A tyrosine, followed along its helix by a lysine and an arginine, marks the binding site on this target, the CRISPR-associated exonuclease Cas4 from the TACK group. The binder is a helical miniprotein of 63 residues.

Target sequence: MEQEFITPIHVRDYIFCPALFYHKYVVGLLEPRTEIMLEGSREYLRDESRWMERKTLLNERRIKADRMLFSYPLTSKRYRIHGIADTIFWVNHKMNILEIKYGRSIGPFRDHLYQAAAYALMAEEEFSQPAYKIILFYKTHRKWIERRFTIQLRAYLVKVLERIWEILEGRTIPEPKPKAPCTSCWYRRFCYP

Starting binder: MTLTELYFEIMDNVQTAGSKDIEKVKELKEKLKEFKKSGSGNLSDEEYEDMLEVIEERLEELE

Computed backbone of the complex, before any changes:
């Protein structure tokens, strides 16, 4: 097995389309990543201007966090996923995930939701407590969207992680299915004769 | 049928649906409505609206 860990971006891409995921990570020319660059997270935690940016955002929302972590590295050996969470914060002892999206976010909300949910799942393992809310902040649009990290969402994410590893380890090949996004998908040429 | 099973069915079958799947998607919409109407214990208004949005957006794209 060449891949030791995946990232929340793998989850996002799988949610978009399992066939796209297969072509991108199994068939594509890019090798799977075997490690994550974590040095930036420690430098980020010492970067006063970026730290204040996150505090300002929470203050604008009238959120009085008991504890905040910024650019925090997370690893789940159980699910073999790792990454750097943008912001983890606690309100009344409830743990929340904040993921900031910098792009022109035209993409599907659910891709971003499950990408951020992967950080929530890893944080639950790290801190041995349930995650409460997942928050997506679309910076260009200044749009704040919250969803609870529900039992259903968690269960489906765990299933997605299992399916991702089945694909990466060669146990399954996802079947392509025609769908509306295929008209704009670069990989469709590999799905249909 | 449990809420988790319905959630999985919707997530697995609706977002990747093509034109040939429209009737199945409509069937899932009715299943969701019946589940909410039944008052089954765990489906919050927020979760219901999120699941319905997944279905409605796909139907709009396909029709």
């Amino acid at each position: 097995m060449e891949q030791e860990f995946i990232t929340p971006i793998h989850v996002r891409d799988y949610i978009f389309c399992p066939a796209l995921f297969y072509h991108k990570y199994v068939v594509g020319l890019l090798e799977p990543r075997t490690e994550i660059m974590l040095e930036g997270s420690r430098e980020y935690l010492r970067d006063e201007s970026r730290w204040m940016e996150r505090k300002t955002l929470l203050n604008e929302r009238r959120i009085k966090a008991d504890r905040m972590l910024f650019s925090y590295p997370l690893t789940s050996k159980r699910y073999r996923i790792h990454g750097i969470a943008d912001t983890i914060f606690w309100v009344n002892h409830k743990m929340n995930i904040l993921e900031i999206k910098y792009g022109r976010s035209i993409g599907p909300f659910r891709d971003h939701l499950y990408q951020a949910a992967a950080y929530a799942l890893m944080a639950e393992e790290e801190f041995s407590q349930p995650a409460y809310k997942i928050i997506l902040f679309y910076k260009t649009h200044r749009k704040w969207i919250e969803r609870r990290f529900t039992i259903q969402l968690r269960a489906y994410l765990v299933k997605v992680l299992e399916r991702i590893w089945e694909i990466l380890e060669g146990r399954t090949i996802p079947e392509p299915k025609p769908k509306a996004p295929c008209t704009s998908c670069w990989y469709r040429r590999f799905c249909y004769p | 049928m449990t809420l988790t099973e319905l959630y999985f069915e919707i997530m697995d079958n609706v977002q990747t649906a093509g034109s040939k799947d429209i009737e199945k998607v409509k069937e899932l919409k009715e299943k969701l409505k019946e589940f909410k109407k039944s008052g089954s214990g765990n489906l919050s208004d927020e979760e219901y609206e999120d699941m319905l949005e997944v279905i409605e957006e796909r139907l709009e794209e396909l029709e």

Every structure here is computed, and the effect of each edit is inferred from predictions rather than measured. Each trial edits the baseline, the best design so far, and is compared with it. At the outset, the binder's helix 1 lies across that tyrosine, target Y156, while its helix 3 meets target R110 and R147.

Trial 1 pairs F8L with D50N. Binder F8 rests against target A155, Y156 and K159, and binder D50 forms a salt bridge with target R147. Predicted affinity falls sharply. No reliable binding mode emerges; losing either the aromatic ring or the charge could be responsible.

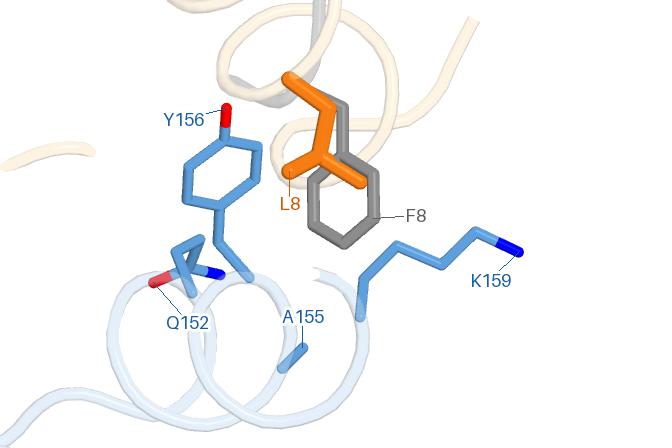
F8L overlaid on the baseline pose near target A155, Y156 and K159, with old side chains gray, new ones orange and target residues blue throughout the close-ups. In every panel, a dashed line is a polar contact in that particular model; the text follows the consensus of the predictions, so the two can differ.

Trial 2 combines Q15E, where helix 1 touches target R110, with D50A, at the bridge to target R147. The binder is predicted to hold on far more loosely than the baseline. Its placement is uncertain, so we cannot separate the added charge from the deleted one.

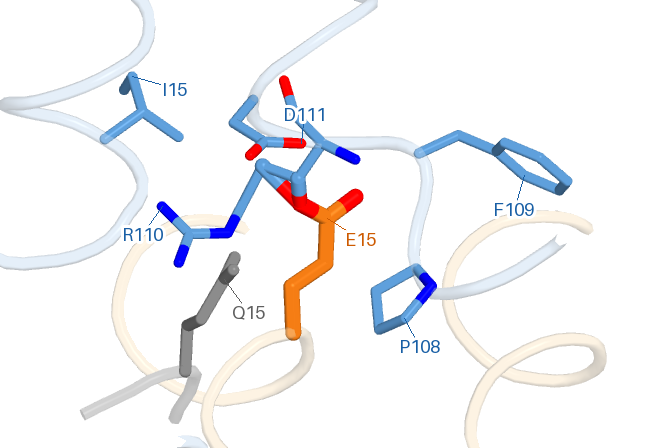
Q15E near target I15, F109 and R110.

Trial 3 makes Y7F and D50T, the latter again at the R147 bridge. Binder Y7 hydrogen-bonds to target Y114 and leans on Q152, L153 and Y156. This variant underperforms the baseline in predicted binding. It docks differently, with F7 against target E124, S128, Q129 and P130, and T50 against P130. The missing hydroxyl and carboxylate may both have helped specify the original pose.

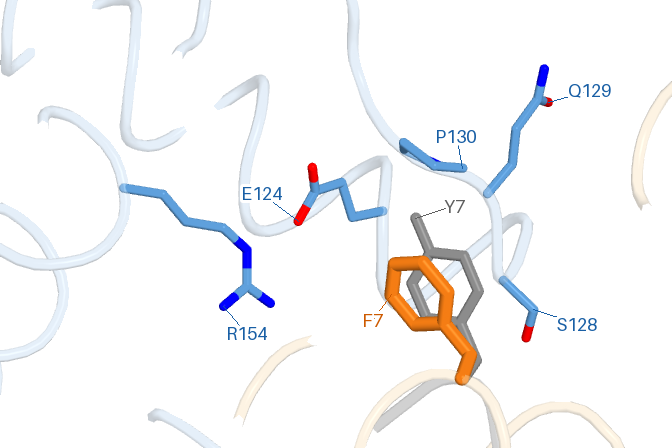
Y7F near target E124, S128, Q129 and P130, with the old binder overlaid on the new pose.

Trial 4 introduces D12E and A17H. Binder D12 packs against and hydrogen-bonds to target Y156 and pairs with R163; loop residue A17 grazes target P178, K179 and A180. Predicted affinity drops steeply. E12 keeps the same partners, while H17 reaches target C17, P18 and K177. The pose shifts, costing the backbone hydrogen bond from binder G18 to target P178. Either larger side chain might displace the binder.

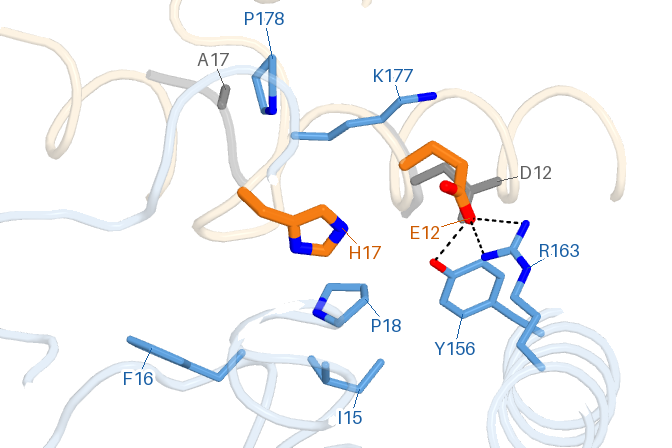
A17H and D12E near target P18, Y156, R163 and K177, with the old binder overlaid on the new pose.

Trial 5 makes A17E and G18V in the loop that brushes target P178 to A180, where G18 supplies that backbone bond. The modelled grip is much looser than the baseline's, and no pose is dependable. Branched valine may restrict a turn that glycine allows, though A17E could also contribute.

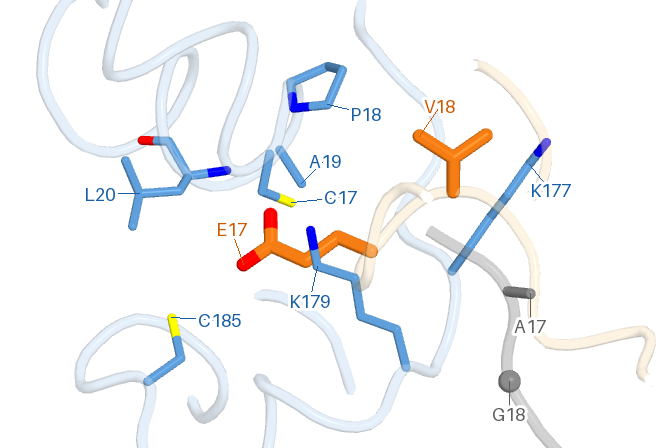
A17E and G18V overlaid on the baseline pose near target P18, K177 and K179.

Trial 6 tests K33E in helix 2 and E63Q at the binder's C terminus, neither in steady contact with the target. The variant outperforms the baseline in predicted binding, and both edits carry forward. The new residues also stay clear, so the effect is presumably indirect. Binder E47 gains a hydrogen bond to the backbone of target Q152 and E53 a salt bridge to target R110, while the G18 bond and D50's bridge to R147 disappear.

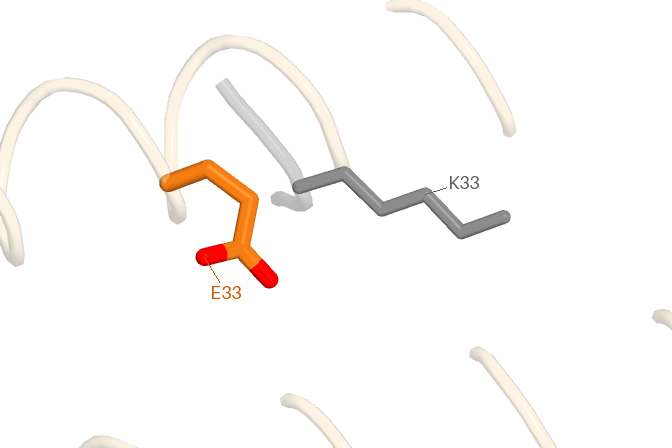
K33E, with no target residue close enough to draw.

Trial 7 makes E47D and E53K in helix 3. Binder E47 touches target T150 and Q152 and hydrogen-bonds to the backbone of I151 and Q152; binder E53 bridges to target R110 and R147. Predicted affinity goes far down, with no trustworthy pose. Aspartate may fall short of the backbone, and lysine would face two like charges.

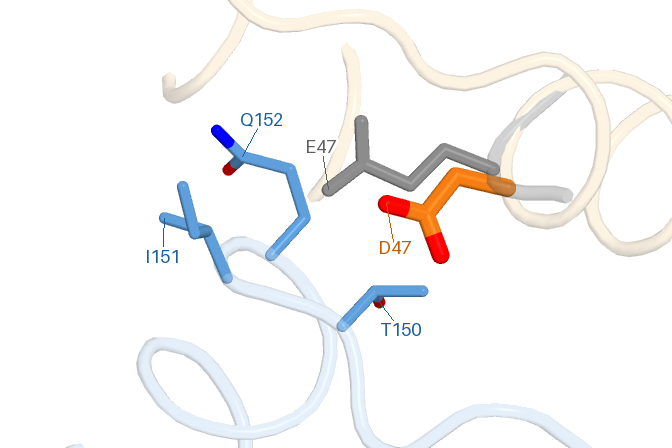
E47D overlaid on the baseline pose near target T150, I151 and Q152.

Trial 8 is Q15D alone, at a position now without a steady target contact. The binder is expected to hold on more loosely than the baseline. D15 gains a salt bridge to target R110, but binder T4 and E47 lose their hydrogen bonds to target Q152, and E47 leaves T150. One new ion pair apparently cannot offset those losses.

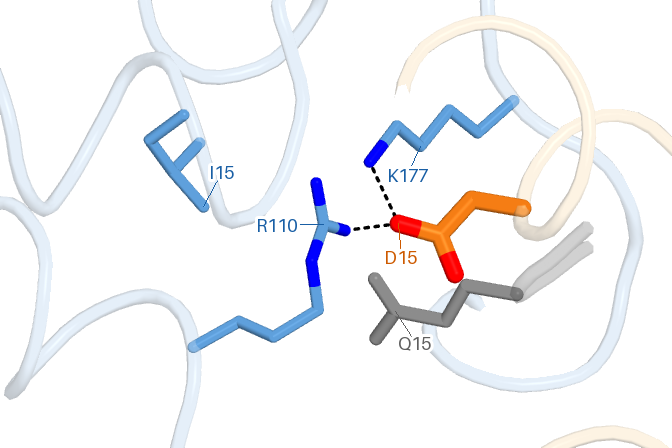
Q15D near target I15, R110 and K177.

Trial 9 is T16L, where the binder's threonine lies against target K177. This variant falls far short of the baseline in predicted binding. It has no convincing pose; the end of helix 1 may suit a small polar residue better than a bulky hydrophobic one.

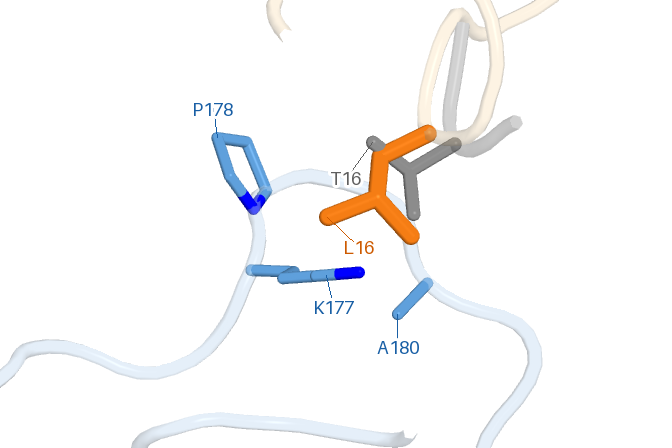
T16L overlaid on the baseline pose near target K177, P178 and A180.

Trial 10 is K20T, at a helix 2 residue with no lasting target contact. Predicted affinity goes up, and the edit joins the baseline. T20 makes no steady contact either. Removing a positive charge near target K179 may ease repulsion, but the contacts do not establish this.

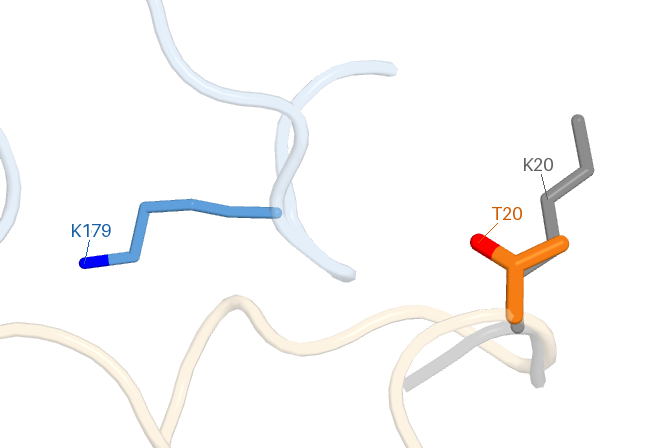
K20T near target K179.

Trial 11 applies Q15D to this baseline, where the glutamine just brushes target R110. The predicted hold is far looser. D15 only skims target I15 and R110, and the pose shifts: binder E46 trades its salt bridge with target R148 for contact with R147, D50 pairs with R147, and E47 bonds to T150 instead of the I151 backbone. Both Q15D trials suggest that an acid here disturbs contacts elsewhere.

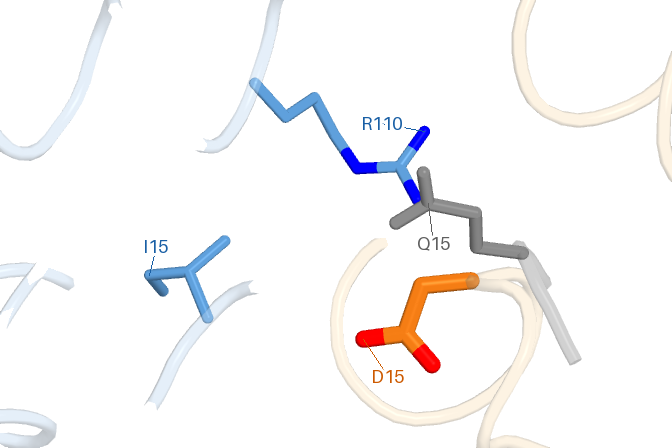
Q15D near target I15 and R110.

Trial 12 combines Y7E and F8L. Binder Y7 covers target Q152, L153 and Y156, and F8 covers A155, Y156 and K159. The variant badly underperforms the baseline in predicted binding and finds no reliable pose. Removing both rings probably strips away much of the hydrophobic contact, though neither edit is isolated.

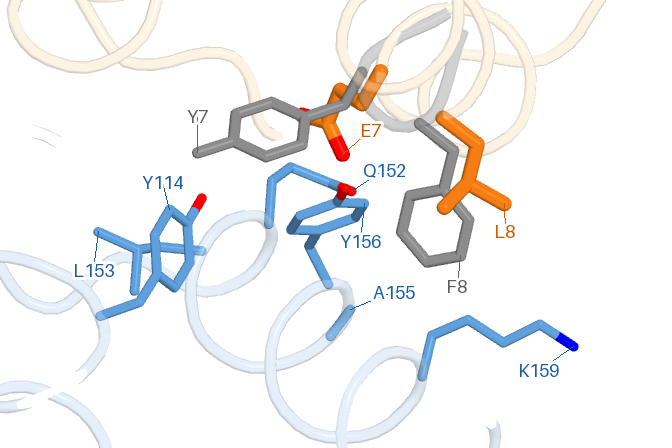
Y7E and F8L overlaid on the baseline pose near target Y114, Q152, Y156 and K159.

Trial 13 makes L3F and N13S in helix 1. Binder L3 sits against target Q152, while N13 has no steady partner. Predicted affinity plunges, and the placement is uncertain. Phenylalanine may fit poorly here, although serine could also weaken the helix.

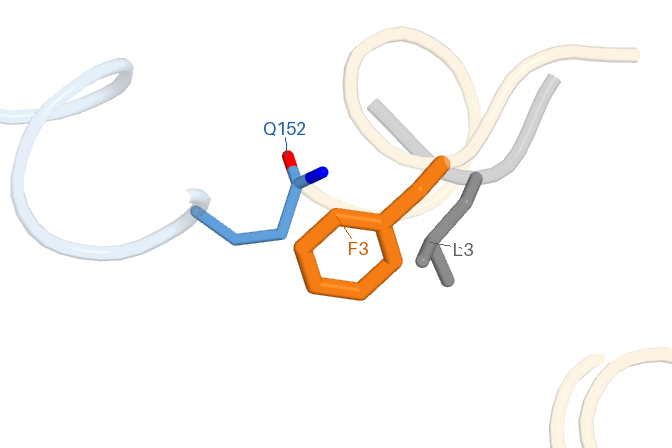
L3F overlaid on the baseline pose near target Q152.

Trial 14 changes that contact with target Q152 alone, through L3N. The binder is predicted to hold on much more loosely. N3 loses the contact and the pose shifts. Binder Q15 gains bonds to the backbone of target Y14 and I15, and M11 meets Y114, but T4, Y7 and D12 lose contacts with target Q152, L153 and Y156, respectively. Leucine's size and nonpolar surface probably help seat the helix.

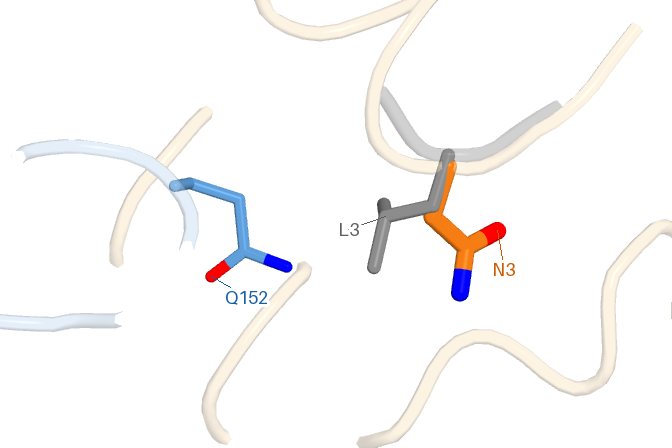
L3N near target Q152.

Trial 15 pairs G18D with V54A. Binder G18 now lacks a steady contact, and V54 presses against target R110. This variant outperforms the baseline in predicted binding, and both edits are kept. D18 grazes target K177 and P178, and A54 still touches R110. Binder Q15 gains a bond to the target Y14 backbone and contact with P18, and E53 meets target F109, although E47 loses its I151 bond. An acid near lysines or extra room beside R110 could each help.

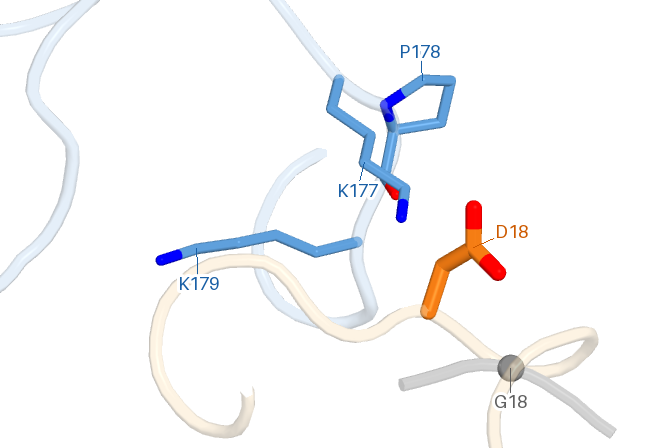
G18D near target K177, P178 and K179.

Trial 16 applies T16L to this baseline, where threonine lightly touches target K177. Predicted affinity falls sharply. L16 settles against target Y14, I15 and P18, while in the shifted pose binder Q15 loses its Y14 bond and P18 contact, and E47 stops packing against target Q152. Leucine seems to gain its contacts at the expense of the wider fit.

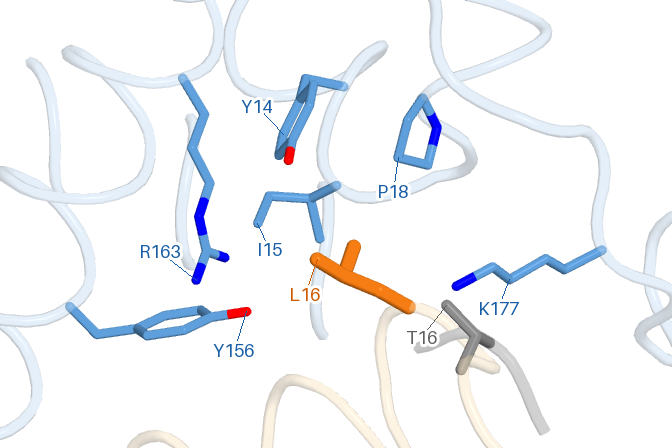
T16L near target Y14, I15 and P18.

The best design overall comes from trial 15 and carries G18D, K20T, K33E, V54A and E63Q. It is predicted to bind far better than the start, with a confidently modelled interface.

Final binder: MTLTELYFEIMDNVQTADSTDIEKVKELKEKLEEFKKSGSGNLSDEEYEDMLEAIEERLEELQ

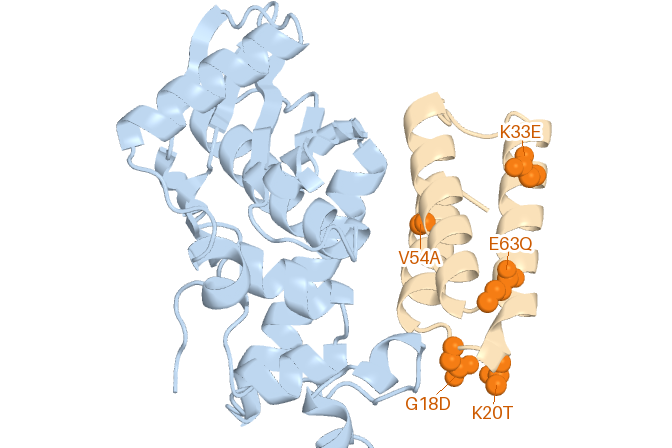
The final complex, with the target pale blue, the binder pale orange and side chains that differ from the start as orange spheres.

What does this target want? The predictions favor a helix 1 that surrounds target Y156 with aromatic Y7 and F8, nonpolar M11, and acidic D12, which also pairs with target R163. Binder L3 and T4 hold target Q152, Y7's hydroxyl reaches target Y114, and neutral Q15 bonds to the backbone of target Y14 and I15.

They also favor acids facing the basic flanks: binder D21 at target K177, E46 at R148, D50 at R110, and E53 at R110 and R147, with E47 against T150 and Q152. Small A54 suffices beside target R110.

The predictions disfavor asparagine at binder position 3, aspartate at 15 and leucine at 16. Removing the rings at 7 and 8, or the acids at 50 and 53, also looks risky, though that evidence comes only from paired edits.